Student: The target is a cyclic diguanosine monophosphate-binding protein from Pseudomonadota: MPTERRHFVRVAFDAPAFLATPSALIEVEVVDLSFKGALVRIASPSALRVGMHTQLSITLAVMEVGIIMTTEVAHIDGNQVGLLCRSIDLDSMTHLRRLIELQLNDPALLDREFKALVSV

The starting binder is a nanobody, numbered sequentially: QVQLQESGGGLVQAGGSLRLSCAASGTSIRNYAMGWYRQAPGKERELVAGISRRGSTIYADSVKSRFTISRDNAKNTVYLQMNSLKPEDTAVYYCAATRRYSADDMYWGQGTQVTVSS

This is the structural model for those sequences.
């Protein structure tokens, strides 16, 4: 049963997000986000390698603190990069849990909340 | 071509403060994500702080709450305010600029030395 696809949230295209490594700081587009990881879009990902340790930071426009996830590059497919979650702090977990709960219970409200966050 | 010039480094006692500046030329930083990295001798270069084109920020855990990154697009300058400095903050600090959505288009300054004495 593919329950993982039911426990993720679609992130708006313009949400501010960074992927950081020791040698690269990349503004990225987050496509999907879950407790297990994220799918991001990067037009030129050639400096990244599978297994590379990274940090994903997503800023919600109405909050001082967003979602920070320690990740590992799991796959690279064209301009899409899959990131496996290695750890996530308590505040980030709380924010992500709220977003996932909205998608499961009230997708229309989730869509409005993301539009408001992106439009700031 | 983007050129970055750091300034504001120096020697400071533990507990003290410094403000680093990174002046950009050759382009407007308005369309760039900006960041500060540091490298201590014998260690790998590490992210200190980053700031997106729209002003959102990230910080390394080791400097969170003590350091603040900011940008002034009108002055084409990025700042790093460093408070409550510790000897382990001793490093060469590098300004970096990144074009949107590219891991391959990092531009680096020459670095400025920060030394924190105990």
């Amino acid at each position: 049963m593919p329950t993982e696809r039911r426990h993720f949230v679609r992130v708006a295209f313009d949400a501010p997000a960074f992927l950081a490594t020791p040698s690269a700081l990349i503004e990225v587009e987050v496509v999907d986000l879950s407790f297990k990881g994220a799918l991001v879009r990067i037009a030129s990902p050639s400096a990244l390698r599978v297994g590379m340790h990274t940090q994903l930071s997503i800023t919600l426009a109405v909050m001082e603190v967003g979602i920070i996830m320690t990740t590992e590059v799991a796959h690279i497919d064209g301009n899409q990069v899959g990131l496996l979650c290695r750890s996530i702090d308590l505040d980030s977990m709380t924010h992500l849990r709220r977003l996932i709960e909205l998608q499961l219970n009230d997708p229309a409200l989730l869509d409005r909340e993301f539009k408001a966050l992106v439009s700031v | 071509q983007v050129q970055l010039q750091e300034s504001g480094g120096g020697l400071v006692q533990a507990g003290g403060s410094l403000r680093l500046s990174c002046a950009a030329s050759g382009t407007s930083i308005r369309n760039y994500a900006m960041g500060w990295y540091r490298q201590a001798p014998g260690k790998e270069r590490e992210l200190v702080a980053g700031i997106s084109r729209r002003g959102s920020t990230i910080y390394a855990d080791s400097v969170k709450s003590r350091f603040t990154i900011s940008r002034d697009n009108a002055k084409n300058t990025v700042y790093l305010q460093m408070n409550s400095l510790k000897p382990e903050d001793t490093a060469v600090y590098y300004c970096a600029a990144t074009r949107r959505y590219s891991a391959d288009d990092m531009y680096w300054g020459q670095g400025t030395q920060v030394t924190v004495s105990s």

Tutor: All structures and outcomes here are computed predictions, not measurements.

Student: Does A33L+S52N+R100G+Y101G hurt binding?

Tutor: No, it is predicted to help, and this mutant becomes the parent sequence. Binder L33 reaches target L25 as well as F18, while binder N52 stays against F18. The backbone hydrogen bond to target E27 passes from binder position 101 to 100, the tyrosine's packing disappears, and the pose shifts. No single mutation can take the credit.

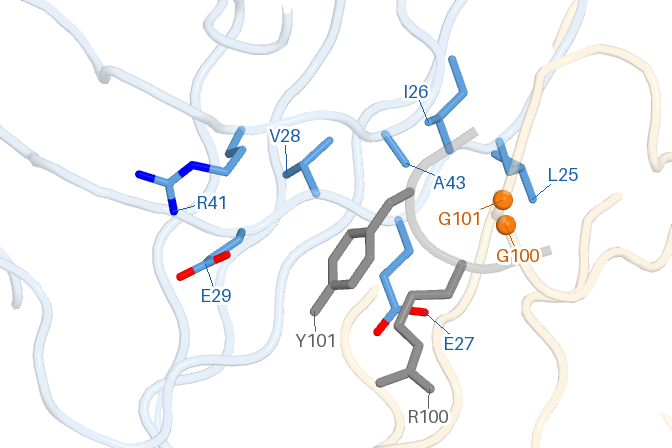
Y101G and R100G near target E27, V28 and E29, with old side chains gray, new ones orange and target residues blue. These views use one predicted model apiece and draw its polar contacts as dashes; the description keeps to bonds found in a majority of the models.

Student: Would L33N likely compromise the binder's hold on the target?

Tutor: Yes, the predicted hold is far weaker. Binder L33 rests against target F18 and L25, and with asparagine no reliable complex emerges. A polar amide probably suits that greasy patch poorly.

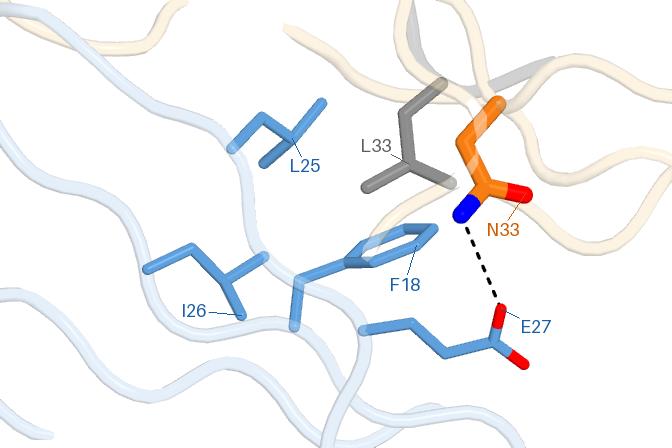
L33N beside target F18 and L25.

Student: Does Y59Q favour binding or disfavour it?

Tutor: Neither, the prediction suggests. Binder position 59 hydrogen-bonds to target Q55 through its backbone, which either residue can supply. The parent sequence keeps tyrosine.

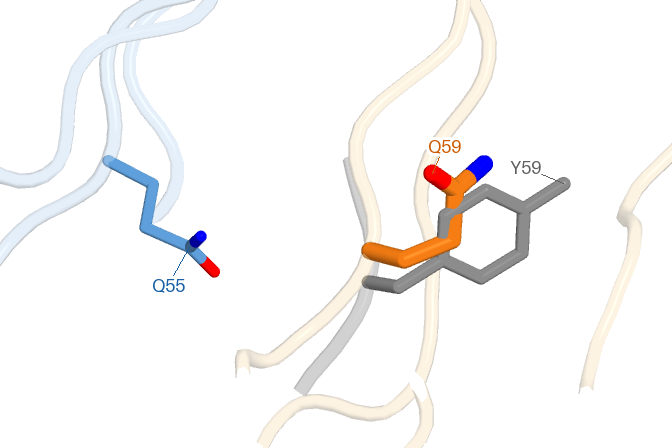
Y59Q beside target Q55.

Student: What is the expected affinity change for the G50I mutant?

Tutor: A large decrease. Binder G50 only grazes target F18 and L25, and the mutant cannot be placed with confidence. There may be too little room for a branched side chain.

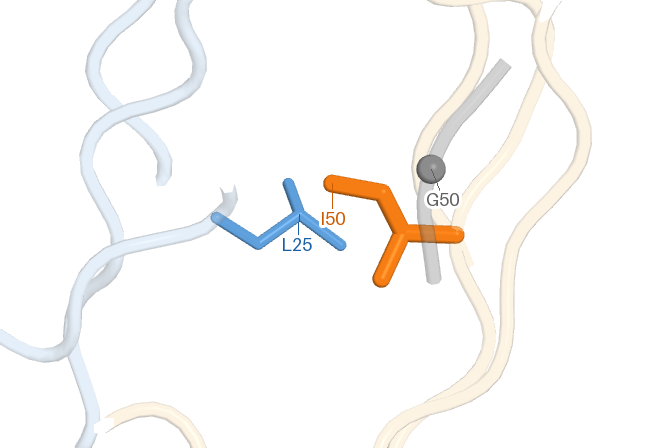
G50I beside target L25.

Student: Does G50M make this binder stickier?

Tutor: No, it is modelled as less sticky. Methionine does reach target L25, but the pose shifts, separating binder I58 from target F18 and breaking the hydrogen bond from binder S56 to target T59. Its flexibility may make it less disruptive than isoleucine, but glycine stays.

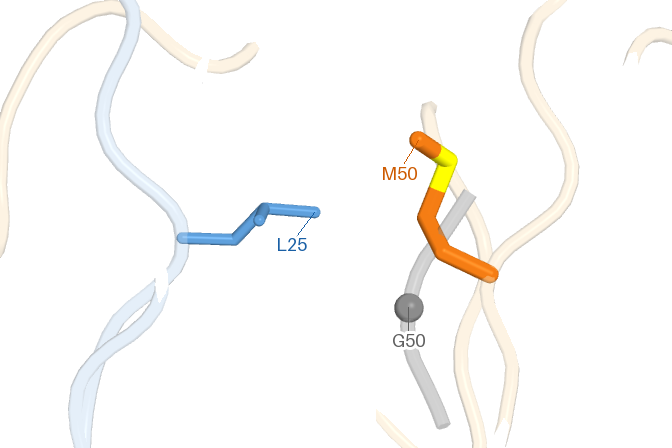
G50M beside target L25.

Student: Does L33W+I51R+S56A+I58P hurt binding?

Tutor: Yes, predicted binding suffers badly, with no dependable pose. Alanine cannot make binder S56's hydrogen bond to target T59. Tryptophan may crowd target F18 and L25, and proline may distort the strand where binder I58 meets target F18 and A20, but these effects cannot be separated.

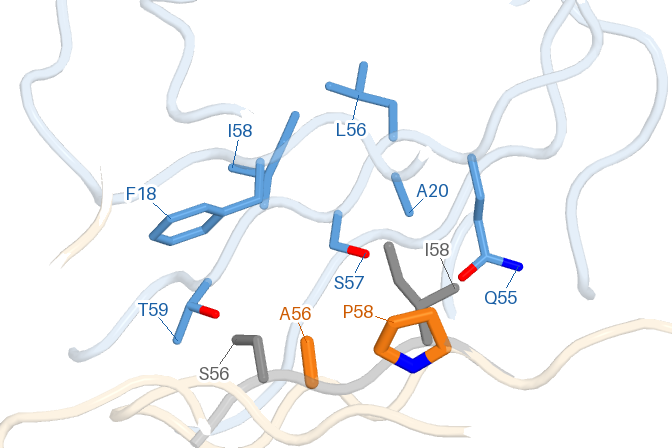
I58P and S56A near target F18, A20, Q55 and T59.

Student: Would G50A+R54F+S56D+T98I likely compromise the hold?

Tutor: Yes, severely, according to the prediction. In the parent sequence, binder R54 forms a salt bridge with target D14, and binder T98 leans on target L25. The mutant has no trustworthy arrangement to compare. Crowding at binder position 50 would fit the earlier mutants, though any of the four mutations could contribute.

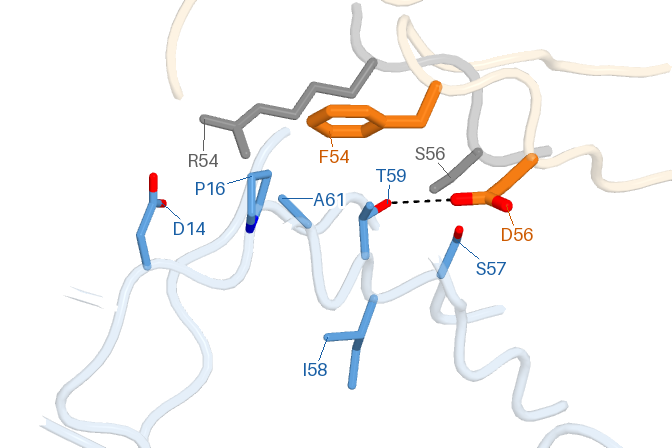
S56D and R54F near target D14, P16 and T59.

Student: Does S56E favour binding or disfavour it?

Tutor: Neither, as modelled. Glutamate trades the hydrogen bond to target T59 for contact with target P16. Elsewhere, binder K64 gains a salt bridge with target D91, while binder D61 approaches the like-charged target D89. Gains and losses may cancel, and serine stays.

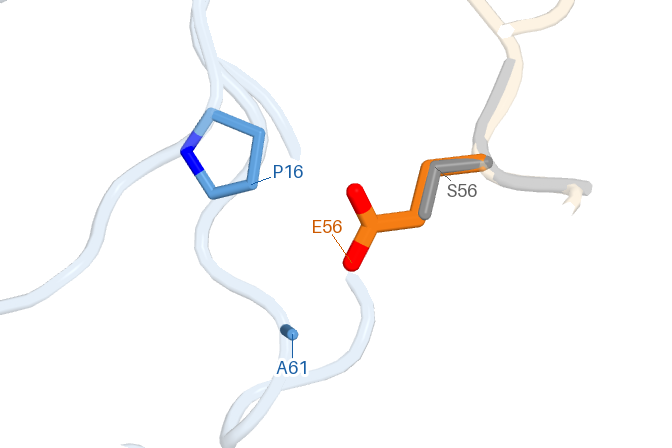
S56E near target P16 and A61, with the old binder laid onto the new pose.

Student: What affinity change is expected for S56T?

Tutor: A predicted decrease. Threonine keeps a hydroxyl, yet loses the hydrogen bond and merely brushes target T59 and F18. Glutamate loses that bond at no overall cost, so the difference may be that threonine brings no compensating contacts.

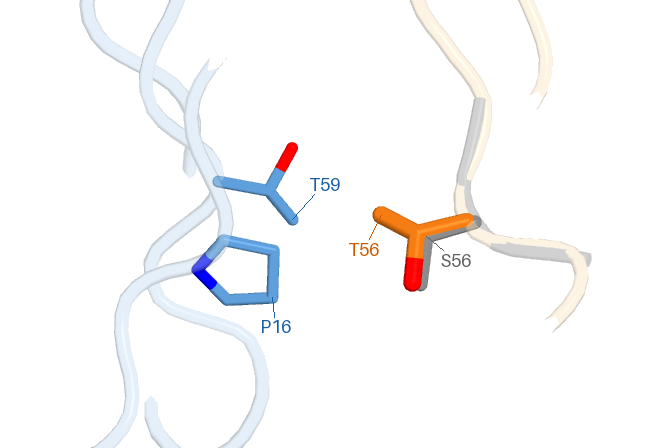
S56T near target P16 and T59, with the old binder laid onto the new pose.

Student: Does N52T make the binder stickier?

Tutor: No, far less sticky in the prediction, with no convincing placement. Binder N52 lies against target F18. Threonine branches close to the backbone and may fit that space less well than asparagine with its flat amide.

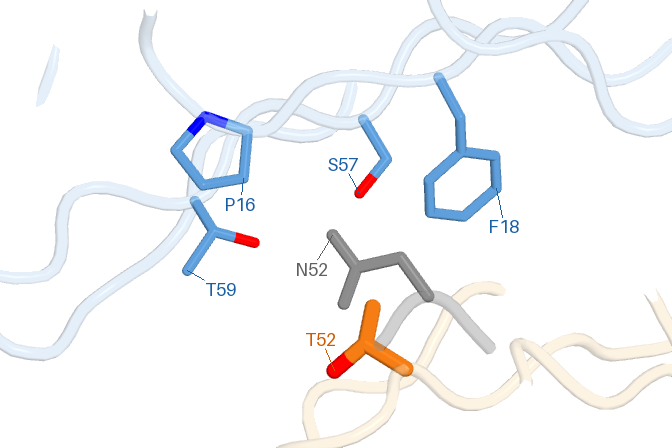
N52T near target P16, F18 and T59.

Student: Does G35A hurt binding?

Tutor: No, predicted binding is essentially unchanged. Either residue only skims target L25, so a methyl group seems tolerable. Contacts with target P22 appear while the hydrogen bond to target T59 goes, and the mutation is not carried forward.

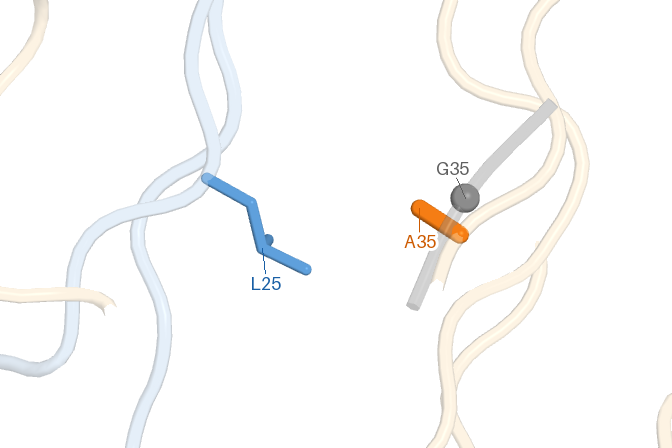
G35A beside target L25.

Student: Would G35K+T57S+I58V+G100R likely compromise the hold?

Tutor: Yes, the computed hold is much weaker, and the pose is uncertain. Lysine may force a long, charged side chain against target L25, and valine may shorten binder I58's reach toward target F18 and A20. Neither explanation is isolated here.

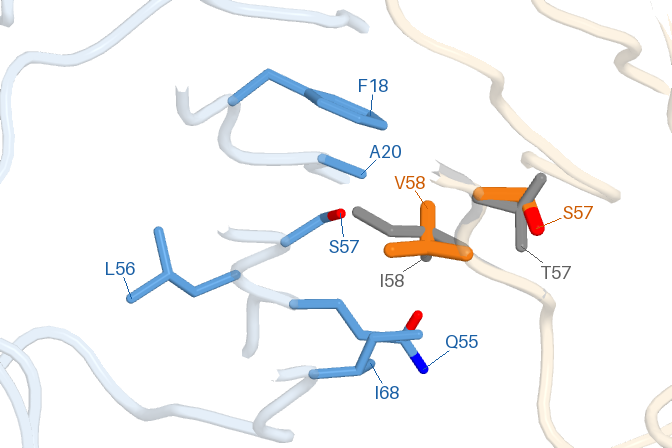
I58V and T57S near target F18, A20 and I68, with the mutant laid onto the earlier design's pose.

Student: Does G50F+S56Q favour binding or disfavour it?

Tutor: It strongly disfavours predicted binding, leaving no credible complex. A ring at binder position 50 probably cannot fit beside target F18 and L25, although replacing the serine that bonds to target T59 may also matter.

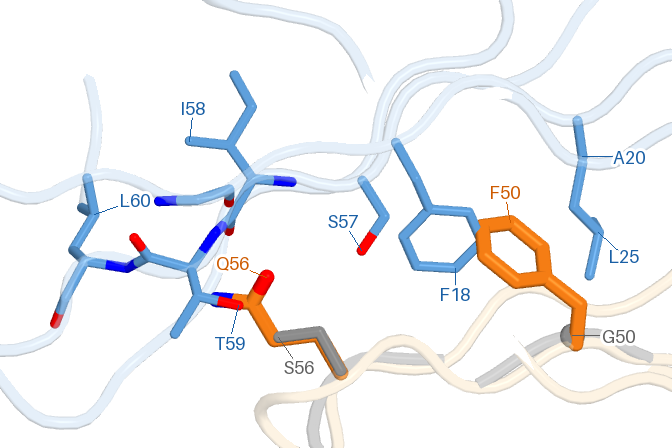
S56Q and G50F near target F18, L25 and T59, with the mutant laid onto the earlier design's pose.

Student: What is the expected affinity change for R54Y?

Tutor: A large predicted increase, and this becomes the parent sequence. Tyrosine gives up the salt bridge to target D14, keeps contact with target P16 and adds target T59. Binder L33 also gains target I26. A ring lying against proline may be worth more than a charge pair that competes with water.

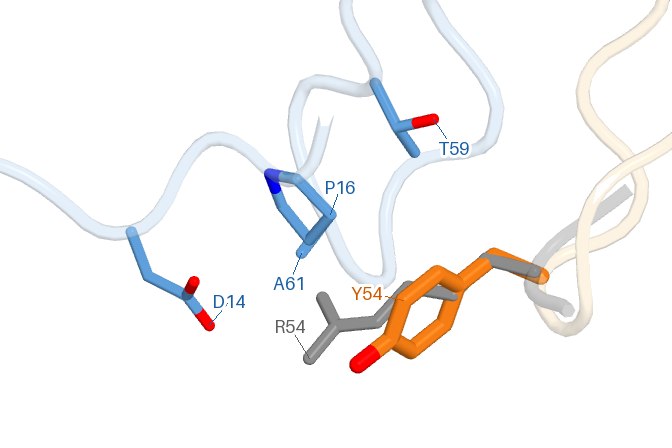
R54Y near target D14, P16 and T59.

Student: Does R53E+T98N make the binder stickier?

Tutor: Yes, it is modelled as stickier, and both mutations join the parent sequence. Where binder T98 rested on target L25, N98 hydrogen-bonds to its backbone, and binder G101 gains a backbone bond with target S44. Binder R53 had no consistent partner in the parent sequence, while E53 sits near target E27, a like-charge pairing that hardly explains a gain. The new bonds are plausible causes, but neither mutation appears alone.

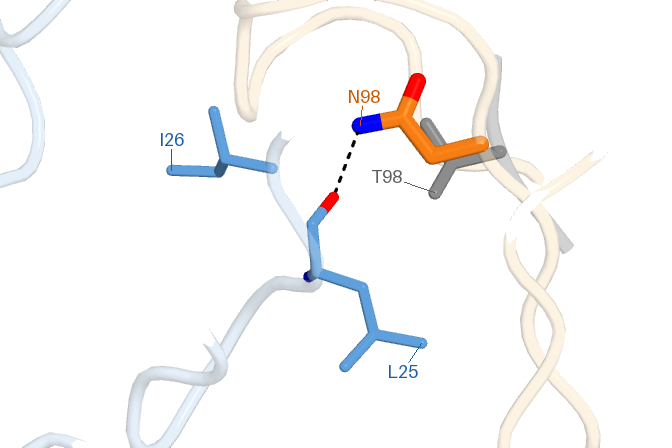
T98N beside target L25 and I26.

Student: Does N31R+I58T+G100L+A103Y hurt binding?

Tutor: Yes, predicted binding falls sharply. Binder T58 gains a hydrogen bond to target Q55 but loses target A20 and I68. Binder L100 touches target E27 without the backbone bond, and the bonds from binder Y59 and G101 to target Q55 and S44 also vanish. Binder Y103 reaches target A43, apparently too little compensation, and binder R31 finds no lasting partner.

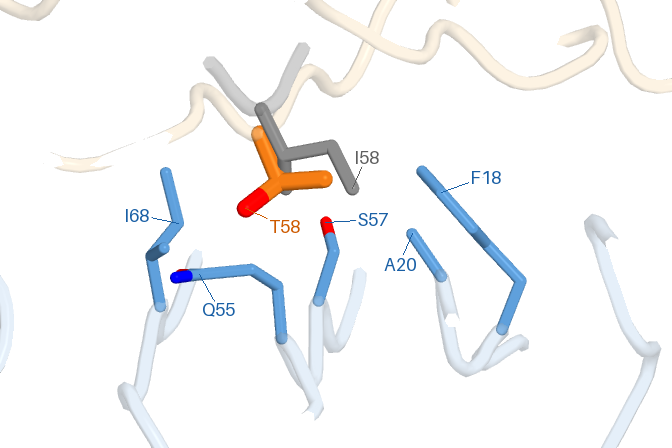
I58T near target F18, A20, Q55 and I68.

Student: Would G50N+T57L likely compromise the hold?

Tutor: Yes, a much weaker hold is predicted, with no well-defined pose. Binder T57 has only glancing contact with target I68, as binder G50 does with target F18 and L25. Every mutant replacing that glycine fares worse, which suggests crowding, though leucine may share the blame.

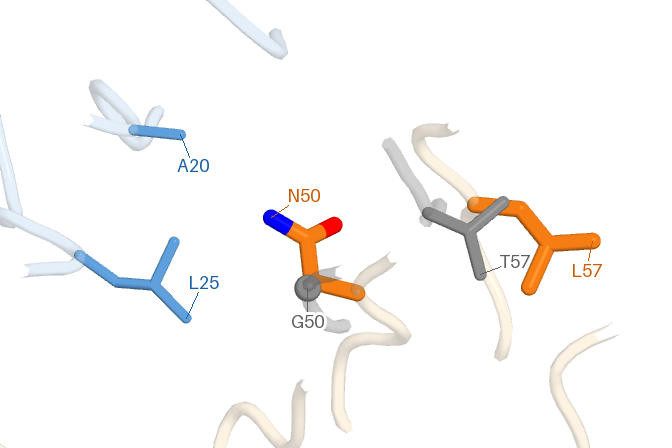
G50N and T57L near target A20 and L25.

Student: Does G100R favour binding or disfavour it?

Tutor: Neither, in the prediction. Arginine preserves the backbone hydrogen bond with target E27, so that bond does not require glycine. This hints that the other mutations drive the loss in G35K+T57S+I58V+G100R, although the parent sequence differs there. Glycine stays.

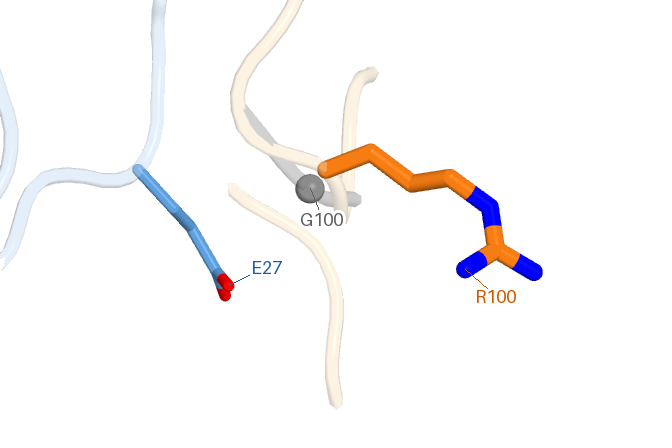
G100R beside target E27.

Student: Which design is best overall?

Tutor: The one carrying A33L+S52N+R53E+R54Y+T98N+R100G+Y101G. It has a confidently modelled interface and is predicted to bind far better than the start: QVQLQESGGGLVQAGGSLRLSCAASGTSIRNYLMGWYRQAPGKERELVAGINEYGSTIYADSVKSRFTISRDNAKNTVYLQMNSLKPEDTAVYYCAANRGGSADDMYWGQGTQVTVSS

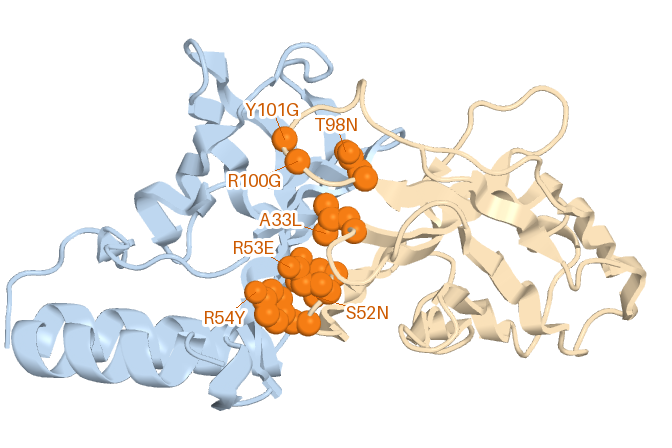
The final complex, with the target pale blue, the binder pale orange and side chains that differ from the start as orange spheres.

Student: What does this target want from a binder?

Tutor: The predictions favour well-fitted hydrophobic cover for target F18, A20 and L25, supplied chiefly by binder L33 and I58, with glycine at binder position 50 apparently leaving room for a close approach. Tyrosine at binder position 54, against target P16 and T59, gives the clearest gain from a single mutation.

Hydrogen bonds surround that patch. Binder N52 and S56 engage target T59, binder N98 engages the backbone of target L25, and binder Y37, never varied, engages the backbone of target T21 and A24. Binder positions 59, 100 and 101 use their own backbones to reach target Q55, E27 and S44, and the first two each tolerate a quite different side chain.

The predictions argue against added bulk at binder position 50, polar asparagine at 33, and threonine at 52 or 56. Keeping isoleucine at 58 also looks prudent, though that evidence comes only from combined mutations.